Side-chain replacements in a minibinder against an HxlR-type helix-turn-helix protein

The target is an HTH hxlR-type domain-containing protein from Actinomycetes, and the sequence used here may represent one domain of it. Its binding site is mostly helical and presents both nonpolar and charged side chains.

Target sequence: MSGTNTDVPAVIAHELPNPVPHDELAACPVTDLFRRIGDKWSMLVVIMLGKRPYRYNELHRSIEGVSQRMLTRTLRTLEEDGLVRREVFPSVPPSVEYSLTPLGVSLLEPLSALAEWAVKNATSAVPTR

The binder is a 63-residue minibinder that meets this site with two helices.

Starting sequence: SNREEAERIADSALEMMLESARKVVEANGGDPKLKKQFRRLRRKLKGAREFLIEIILAALEAQ

This is the structural model for those sequences.
């Protein structure tokens, strides 16, 4: 039995390079789809929140190149779309966490299937741009 | 043709996303807020159909 680490959930929720390589993001249909329905950071945020909840500053530190302005906008849009939830926990000071809603989680498997297709069909792609 | 294949892949992916999301709405008793959010998501995904076809087609033609 060959060891397969290409499980569909693993492609989406698996360890991403930090930062994610520019070339790979530009070629992925899942990233491009999220650019259309959100913004260029939407896919990364969804992937990261698919792994676990994050506090705002954790997300900001984990995504190279995103400004606070853009991350706030991305989270707001995802929250408005019902894909992300913001929760305030009673602590001193209060802590705020972001997580995927059940609606957001429901997209992970279909997105993984599309991403898997893209990897299989883009394996010979050498950037010419 | 690659166009027909791109259409099939795009429609399959969109169908999977919408069906998965619809099950969440149904499992939550048709919560009005969740239904509204689902309709918003559905509009965005369906509005992106032609865009999704074009990016899939580009990937097929790069092979």
């Amino acid at each position: 039995m060959s060891g397969t680490n290409t499980d569909v959930p693993a492609v989406i929720a698996h360890e991403l390079p930090n930062p994610v390589p520019h070339d790979e993001l530009a070629a992925c249909p899942v990233t491009d789809l999220f650019r259309r329905i959100g913004d260029k950071w939407s896919m990364l945020v969804v992937i990261m929140l698919g792994k676990r909840p994050y506090r705002y500053n954790e997300l900001h530190r984990s995504i190279e190149g995103v400004s606070q302005r853009m991350l706030t906008r991305t989270l707001r849009t995802l929250e408005e779309d019902g894909l992300v939830r913001r929760e305030v926990f009673p602590s001193v000071p209060p802590s705020v966490e972001y997580s995927l809603t059940p609606l957001g989680v429901s997209l992970l498997e279909p997105l993984s299937a599309l991403a898997e297709w893209a990897v299989k069909n883009a394996t010979s792609a050498v950037p010419t741009r | 043709s690659n166009r027909e294949e791109a259409e099939r892949i795009a429609d399959s992916a969109l169908e999977m996303m919408l069906e998965s999301a619809r099950k969440v709405v149904e499992a939550n008793g048709g919560d009005p807020k969740l239904k509204k959010q689902f309709r918003r998501l559905r509009r965005k995904l369906k509005g992106a159909r032609e865009f999704l076809i074009e990016i899939i087609l580009a990937a097929l033609e790069a092979q």

Each step makes one replacement in the incumbent, the best design up to that point, and is compared with it. All structures, and all verdicts on whether binding rises, falls or holds, come from computation rather than measurement.

Step 1 is Ile56Ala, in the binder's second helix, where the isoleucine rests against target Trp117. The modelled interaction gets much weaker. The variant cannot be placed reliably on the target, so its contacts are unknown. Alanine probably leaves too little nonpolar bulk against the indole ring.

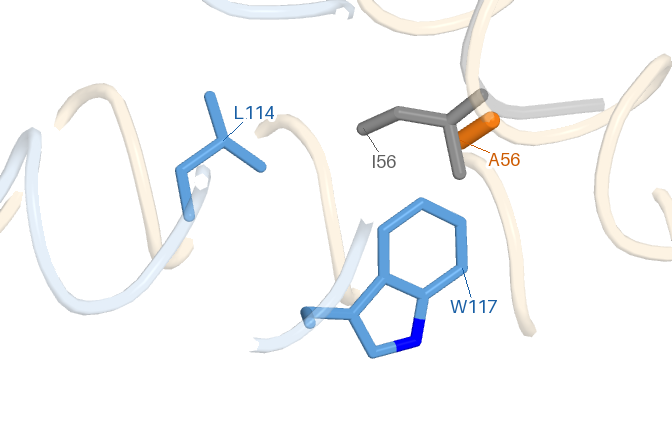
Ile56Ala overlaid on the earlier design's pose, with the old side chain in gray, the new one in orange, and target Leu114 and Trp117 in blue. Only one of the repeated predictions is pictured each time, with dashes for its possible hydrogen bonds; the description keeps to bonds found in a majority of the models.

Step 2, Ala48Leu, enlarges a second-helix residue that only grazes target Leu33, Arg36 and Ile37. The result is a far weaker modelled interaction, with no dependable structure for the complex. Light contact need not mean spare room, and leucine may hold the helix away from a surface that alanine lets it approach.

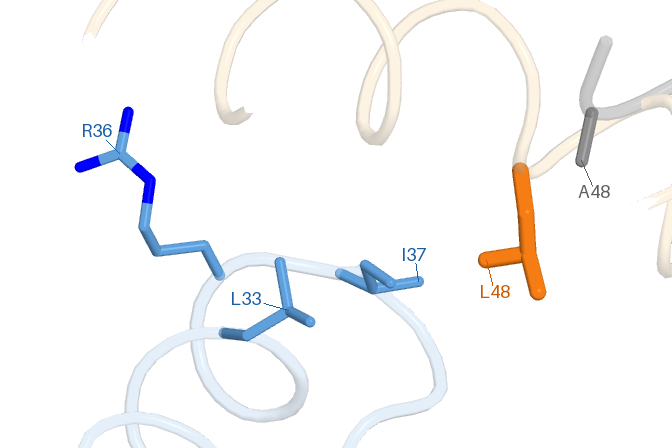
Ala48Leu beside target Leu33, Arg36 and Ile37.

In step 3, Ser20Tyr replaces a first-helix serine that lies against target Ser106 and hydrogen-bonds to its backbone. Predicted binding weakens sharply, and no trustworthy arrangement of the two chains emerges. Tyrosine also has a hydroxyl, but carries it beyond a large ring, probably too far out to make the same bond.

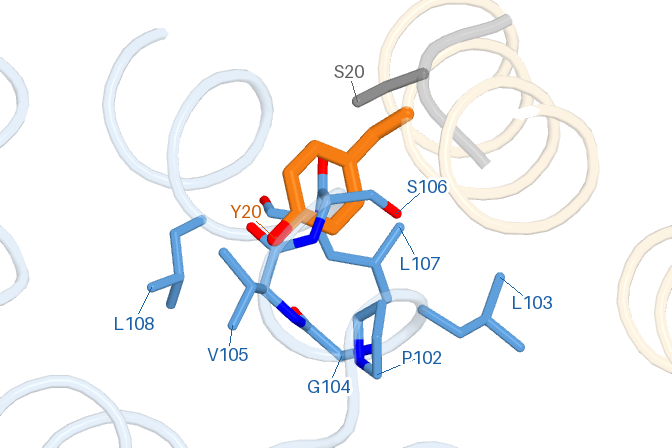
Ser20Tyr overlaid on the earlier design's pose, with the target segment from Pro102 to Leu108.

Step 4 introduces Ile9Lys in the first helix, at another residue that contacts target Trp117. The modelled interaction becomes much weaker, leaving the binder's position uncertain. Although lysine can lie against aromatic rings, its flexible, charged chain seems a poor substitute here for a compact hydrocarbon.

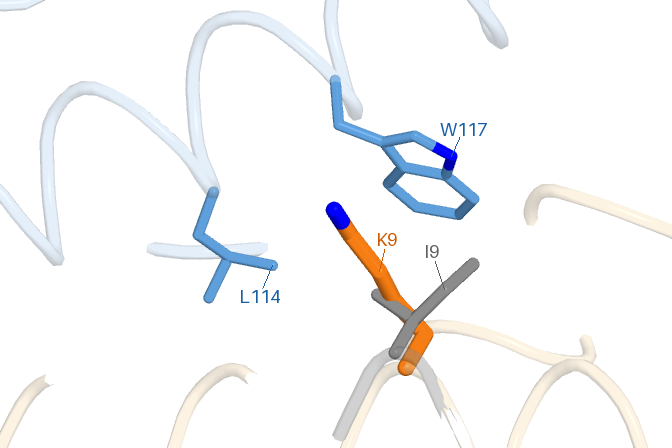
Ile9Lys near target Leu114 and Trp117.

Step 5 is Val24Leu, further along the first helix, where valine touches target Pro102. A large loss of predicted binding follows, and the new contacts cannot be assigned. Both residues are nonpolar, so the likely difficulty is leucine's greater reach or its different branching.

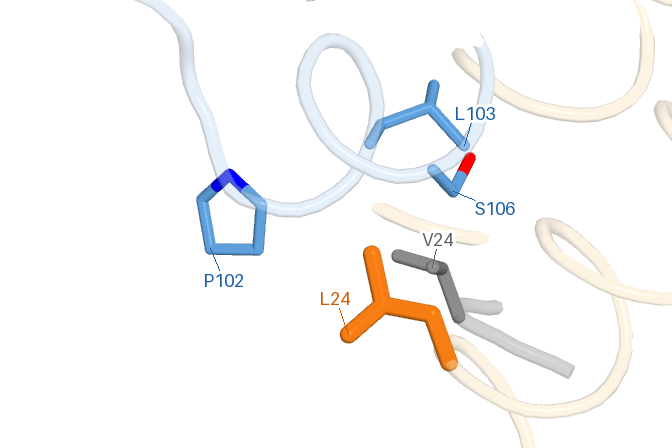
Val24Leu with target Pro102, Leu103 and Ser106.

Step 6, Ser20Glu, returns to the binder serine that bonds to the backbone of target Ser106. The modelled interaction is far weaker, with no well-defined complex. Charged glutamate cannot donate a hydrogen bond as serine can. Taken with the tyrosine result, this suggests a close approach that suits a small residue, although size and bonding are not tested separately.

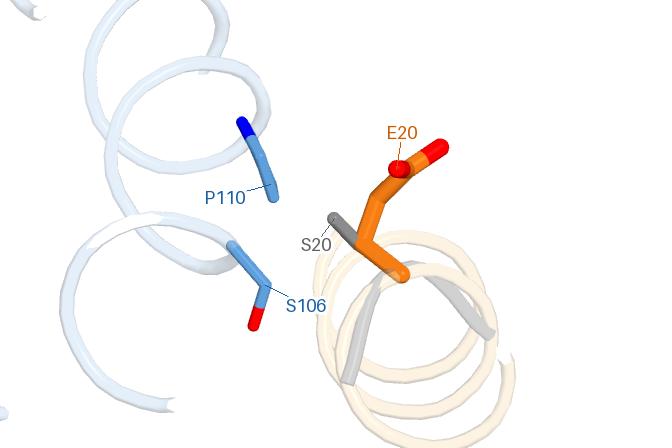
Ser20Glu beside target Ser106 and Pro110.

Step 7 makes Ala59Ile near the end of the second helix, where alanine contacts target Trp117. The modelled interaction gets stronger, and this variant becomes the incumbent. Isoleucine keeps the tryptophan contact and also reaches target Pro29, Asn121 and Ala122, plausibly filling a space that a methyl group leaves open. Elsewhere, binder Ala48 settles against target Arg36, while binder Arg40 loses its salt bridge to target Glu80.

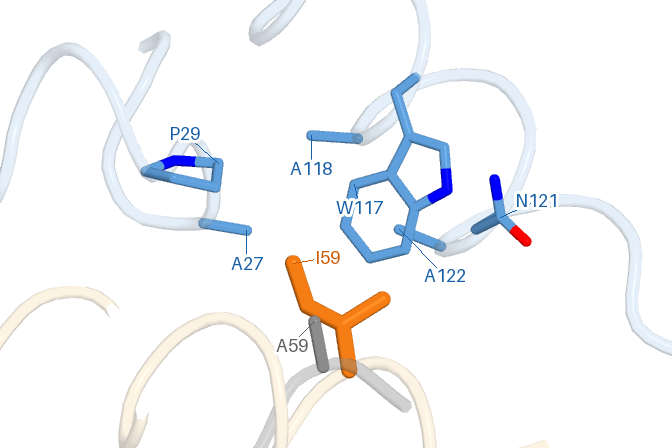
Ala59Ile among target Ala27, Pro29, Trp117, Ala118, Asn121 and Ala122.

Step 8, Met16Ser, shortens a first-helix residue that lies on target Pro110. Predicted binding is essentially unchanged, and the incumbent keeps its methionine. Serine still touches Pro110, and the salt bridge between binder Arg40 and target Glu80 reappears. The length of methionine seems to add little here, though the restored bridge could be masking a small cost.

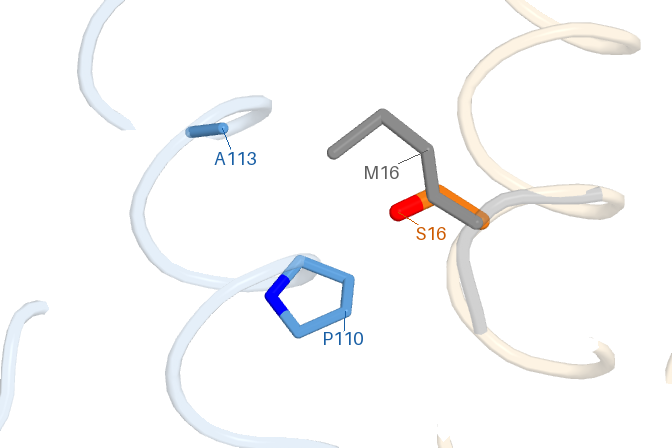
Met16Ser with target Pro110 and Ala113.

Step 9 repeats Ile56Ala, trimming the side chain against target Trp117 now that binder Ile59 sits a helical turn away. Once more the modelled interaction gets much weaker, and no reliable complex is obtained. The added bulk at binder position 59 apparently cannot stand in for that at position 56.

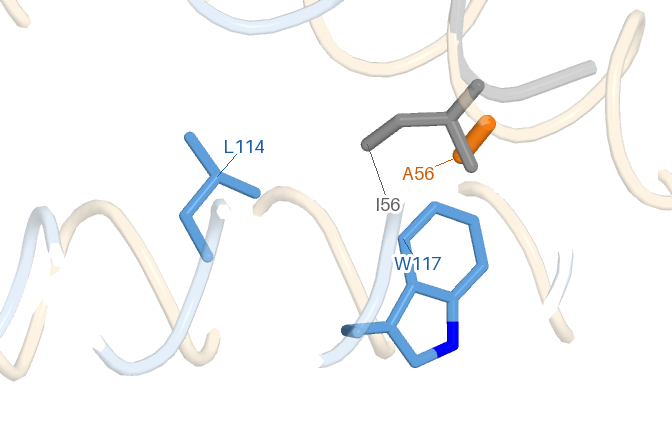
Ile56Ala shown with target Leu114 and Trp117.

Step 10 is Ala21Leu, at a first-helix alanine in only marginal contact with target Leu103 and Ser106. The replacement strengthens the modelled interaction and is carried forward alongside Ala59Ile. The new leucine lies against target Leu103 and Leu107, and burying these nonpolar surfaces is the probable source of the gain. Binder Leu41 also changes partners, giving up target Leu107 and picking up Asp81 and Leu83. The contrast with Ala48Leu shows that the same replacement can fare very differently at two lightly engaged alanines.

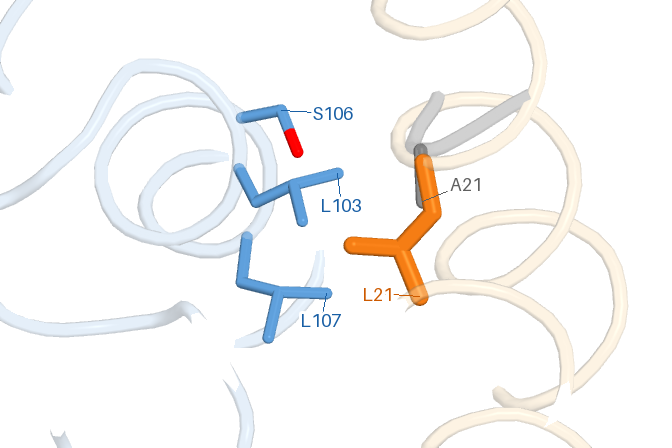
Ala21Leu beside target Leu103, Ser106 and Leu107.

In step 11, Met17Leu alters a first-helix methionine that contacts target Leu33, Leu107, Pro110 and Leu111. The modelled interaction comes out far weaker, and the binding geometry is unresolved. Methionine is unbranched and flexible, which may let it thread between these residues in a way that the shorter, forked leucine cannot.

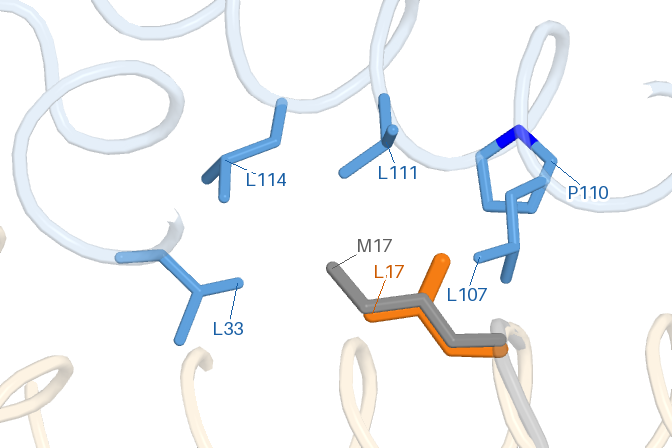
Met17Leu overlaid on the earlier design's pose, with target Leu33, Leu107, Pro110, Leu111 and Leu114.

Step 12 tries Val24Met at the binder valine that now touches both Pro102 and Leu103 of the target. Predicted binding falls steeply, with no credible placement to inspect. Since branched leucine and flexible methionine both fare badly, this position probably needs a short side chain, perhaps with valine's particular shape.

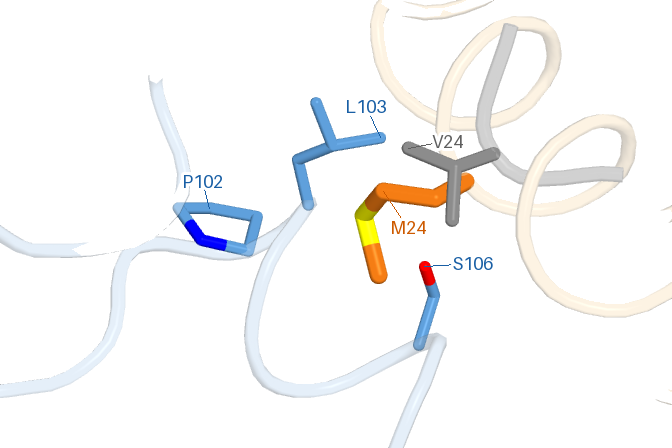
Val24Met near target Pro102, Leu103 and Ser106.

Step 13 is Lys44Leu, in the second helix. The lysine lies against target Ile37 and Asp81, forming a hydrogen bond to the backbone of the former and a salt bridge with the latter. With leucine, the modelled interaction gets much weaker, and the variant's contacts cannot be determined. Leucine can make neither polar link, so the loss of the ammonium group is the likeliest cause.

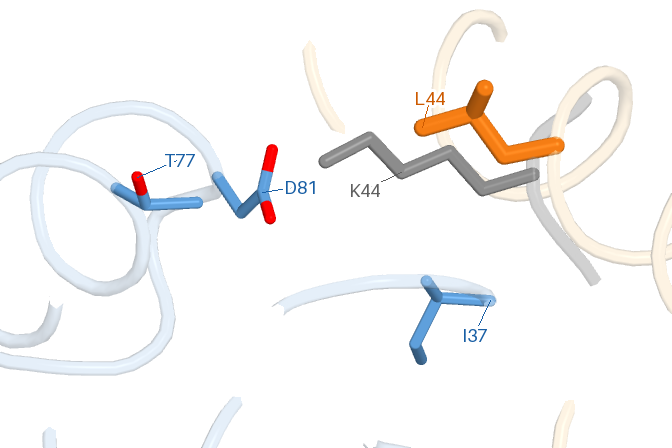
Lys44Leu overlaid on the earlier design's pose, with target Ile37, Thr77 and Asp81.

Step 14, Ile56Trp, puts a large aromatic ring in place of the second-helix isoleucine next to target Trp117. This greatly weakens the modelled interaction. No convincing complex forms in the prediction, so there is no evidence that the two rings stack. The new indole may simply be too large for the space.

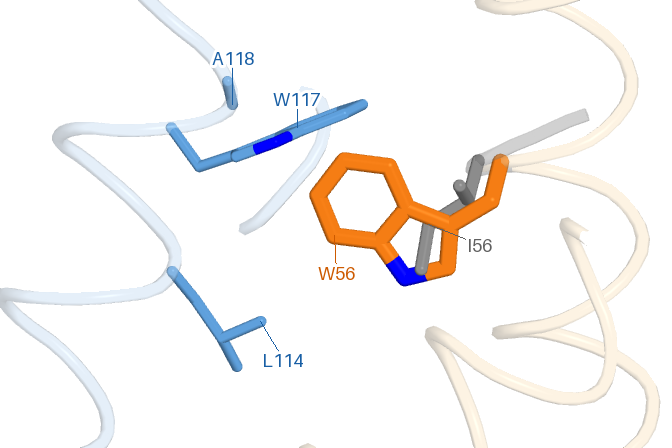
Ile56Trp with target Leu114, Trp117 and Ala118.

Step 15 makes Ile59Ser, where the incumbent's isoleucine touches target Pro29, Trp117 and Asn121. A much weaker modelled interaction results, without a settled position for the binder. Small, polar serine presumably gives up the packing that isoleucine supplies, in keeping with the earlier advantage of isoleucine over alanine.

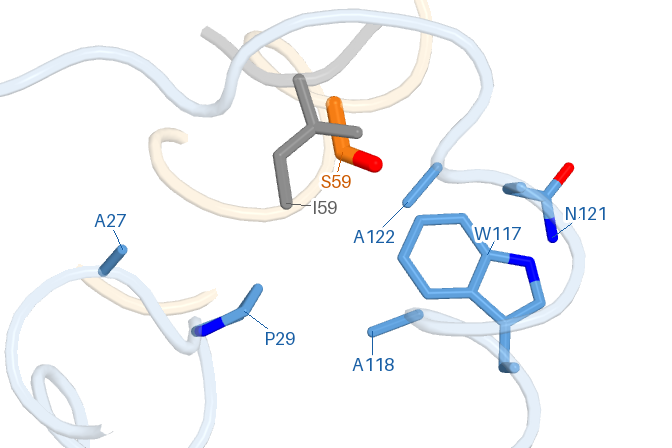
Ile59Ser among target Ala27, Pro29, Trp117, Ala118, Asn121 and Ala122.

Step 16, Ile56Val, removes a single carbon from a second-helix side chain that contacts target Trp117. The modelled interaction holds about steady, and the incumbent retains isoleucine. Valine still reaches the tryptophan. Set beside the alanine and tryptophan results, this points to a preference for a medium-sized, branched nonpolar residue.

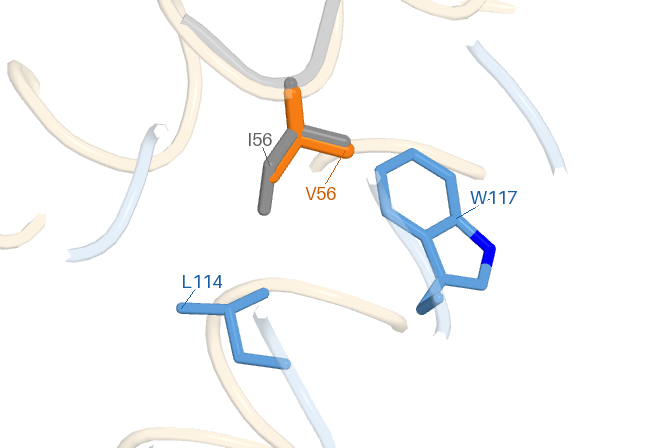
Ile56Val beside target Leu114 and Trp117.

The best design overall is Ala21Leu/Ala59Ile. Its modelled interaction is far stronger than that of the starting design, and its interface is predicted with confidence.

Final sequence: SNREEAERIADSALEMMLESLRKVVEANGGDPKLKKQFRRLRRKLKGAREFLIEIILAILEAQ

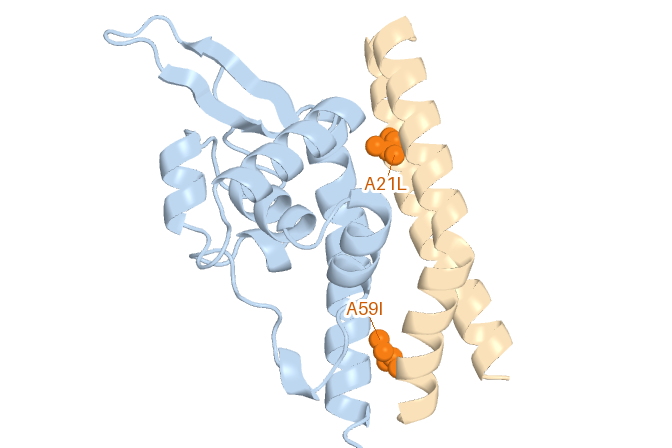
The whole final complex, with the target in pale blue, the binder in pale orange, and the side chains introduced by Ala21Leu/Ala59Ile as orange spheres.

Against this target, the predictions favor closely fitted nonpolar side chains in two areas. Around target Trp117, they favor isoleucine at binder positions 9 and 59, and isoleucine or valine at 56. Along target Pro102 to Leu111, they favor flexible methionine at binder position 17, leucine at 21 and short valine at 24, whereas position 16 accepts either methionine or serine. The preferred polar anchors are binder Ser20, bonded to the backbone of target Ser106, and binder Lys44, which links the backbone of target Ile37 with target Asp81. Other binder contacts, including those of Phe51, Ile55 and Leu60, remain untested.

In the binder, the predictions argue against added bulk at positions 20, 24 and 48, alanine or tryptophan at 56, polar residues at 9 and 59, and removal of the charge at 44. Even a seemingly conservative replacement such as Met17Leu can be costly. The predicted gains come from enlarging alanines at 21 and 59, where a longer side chain reaches more of the target's nonpolar surface while both polar anchors stay in place.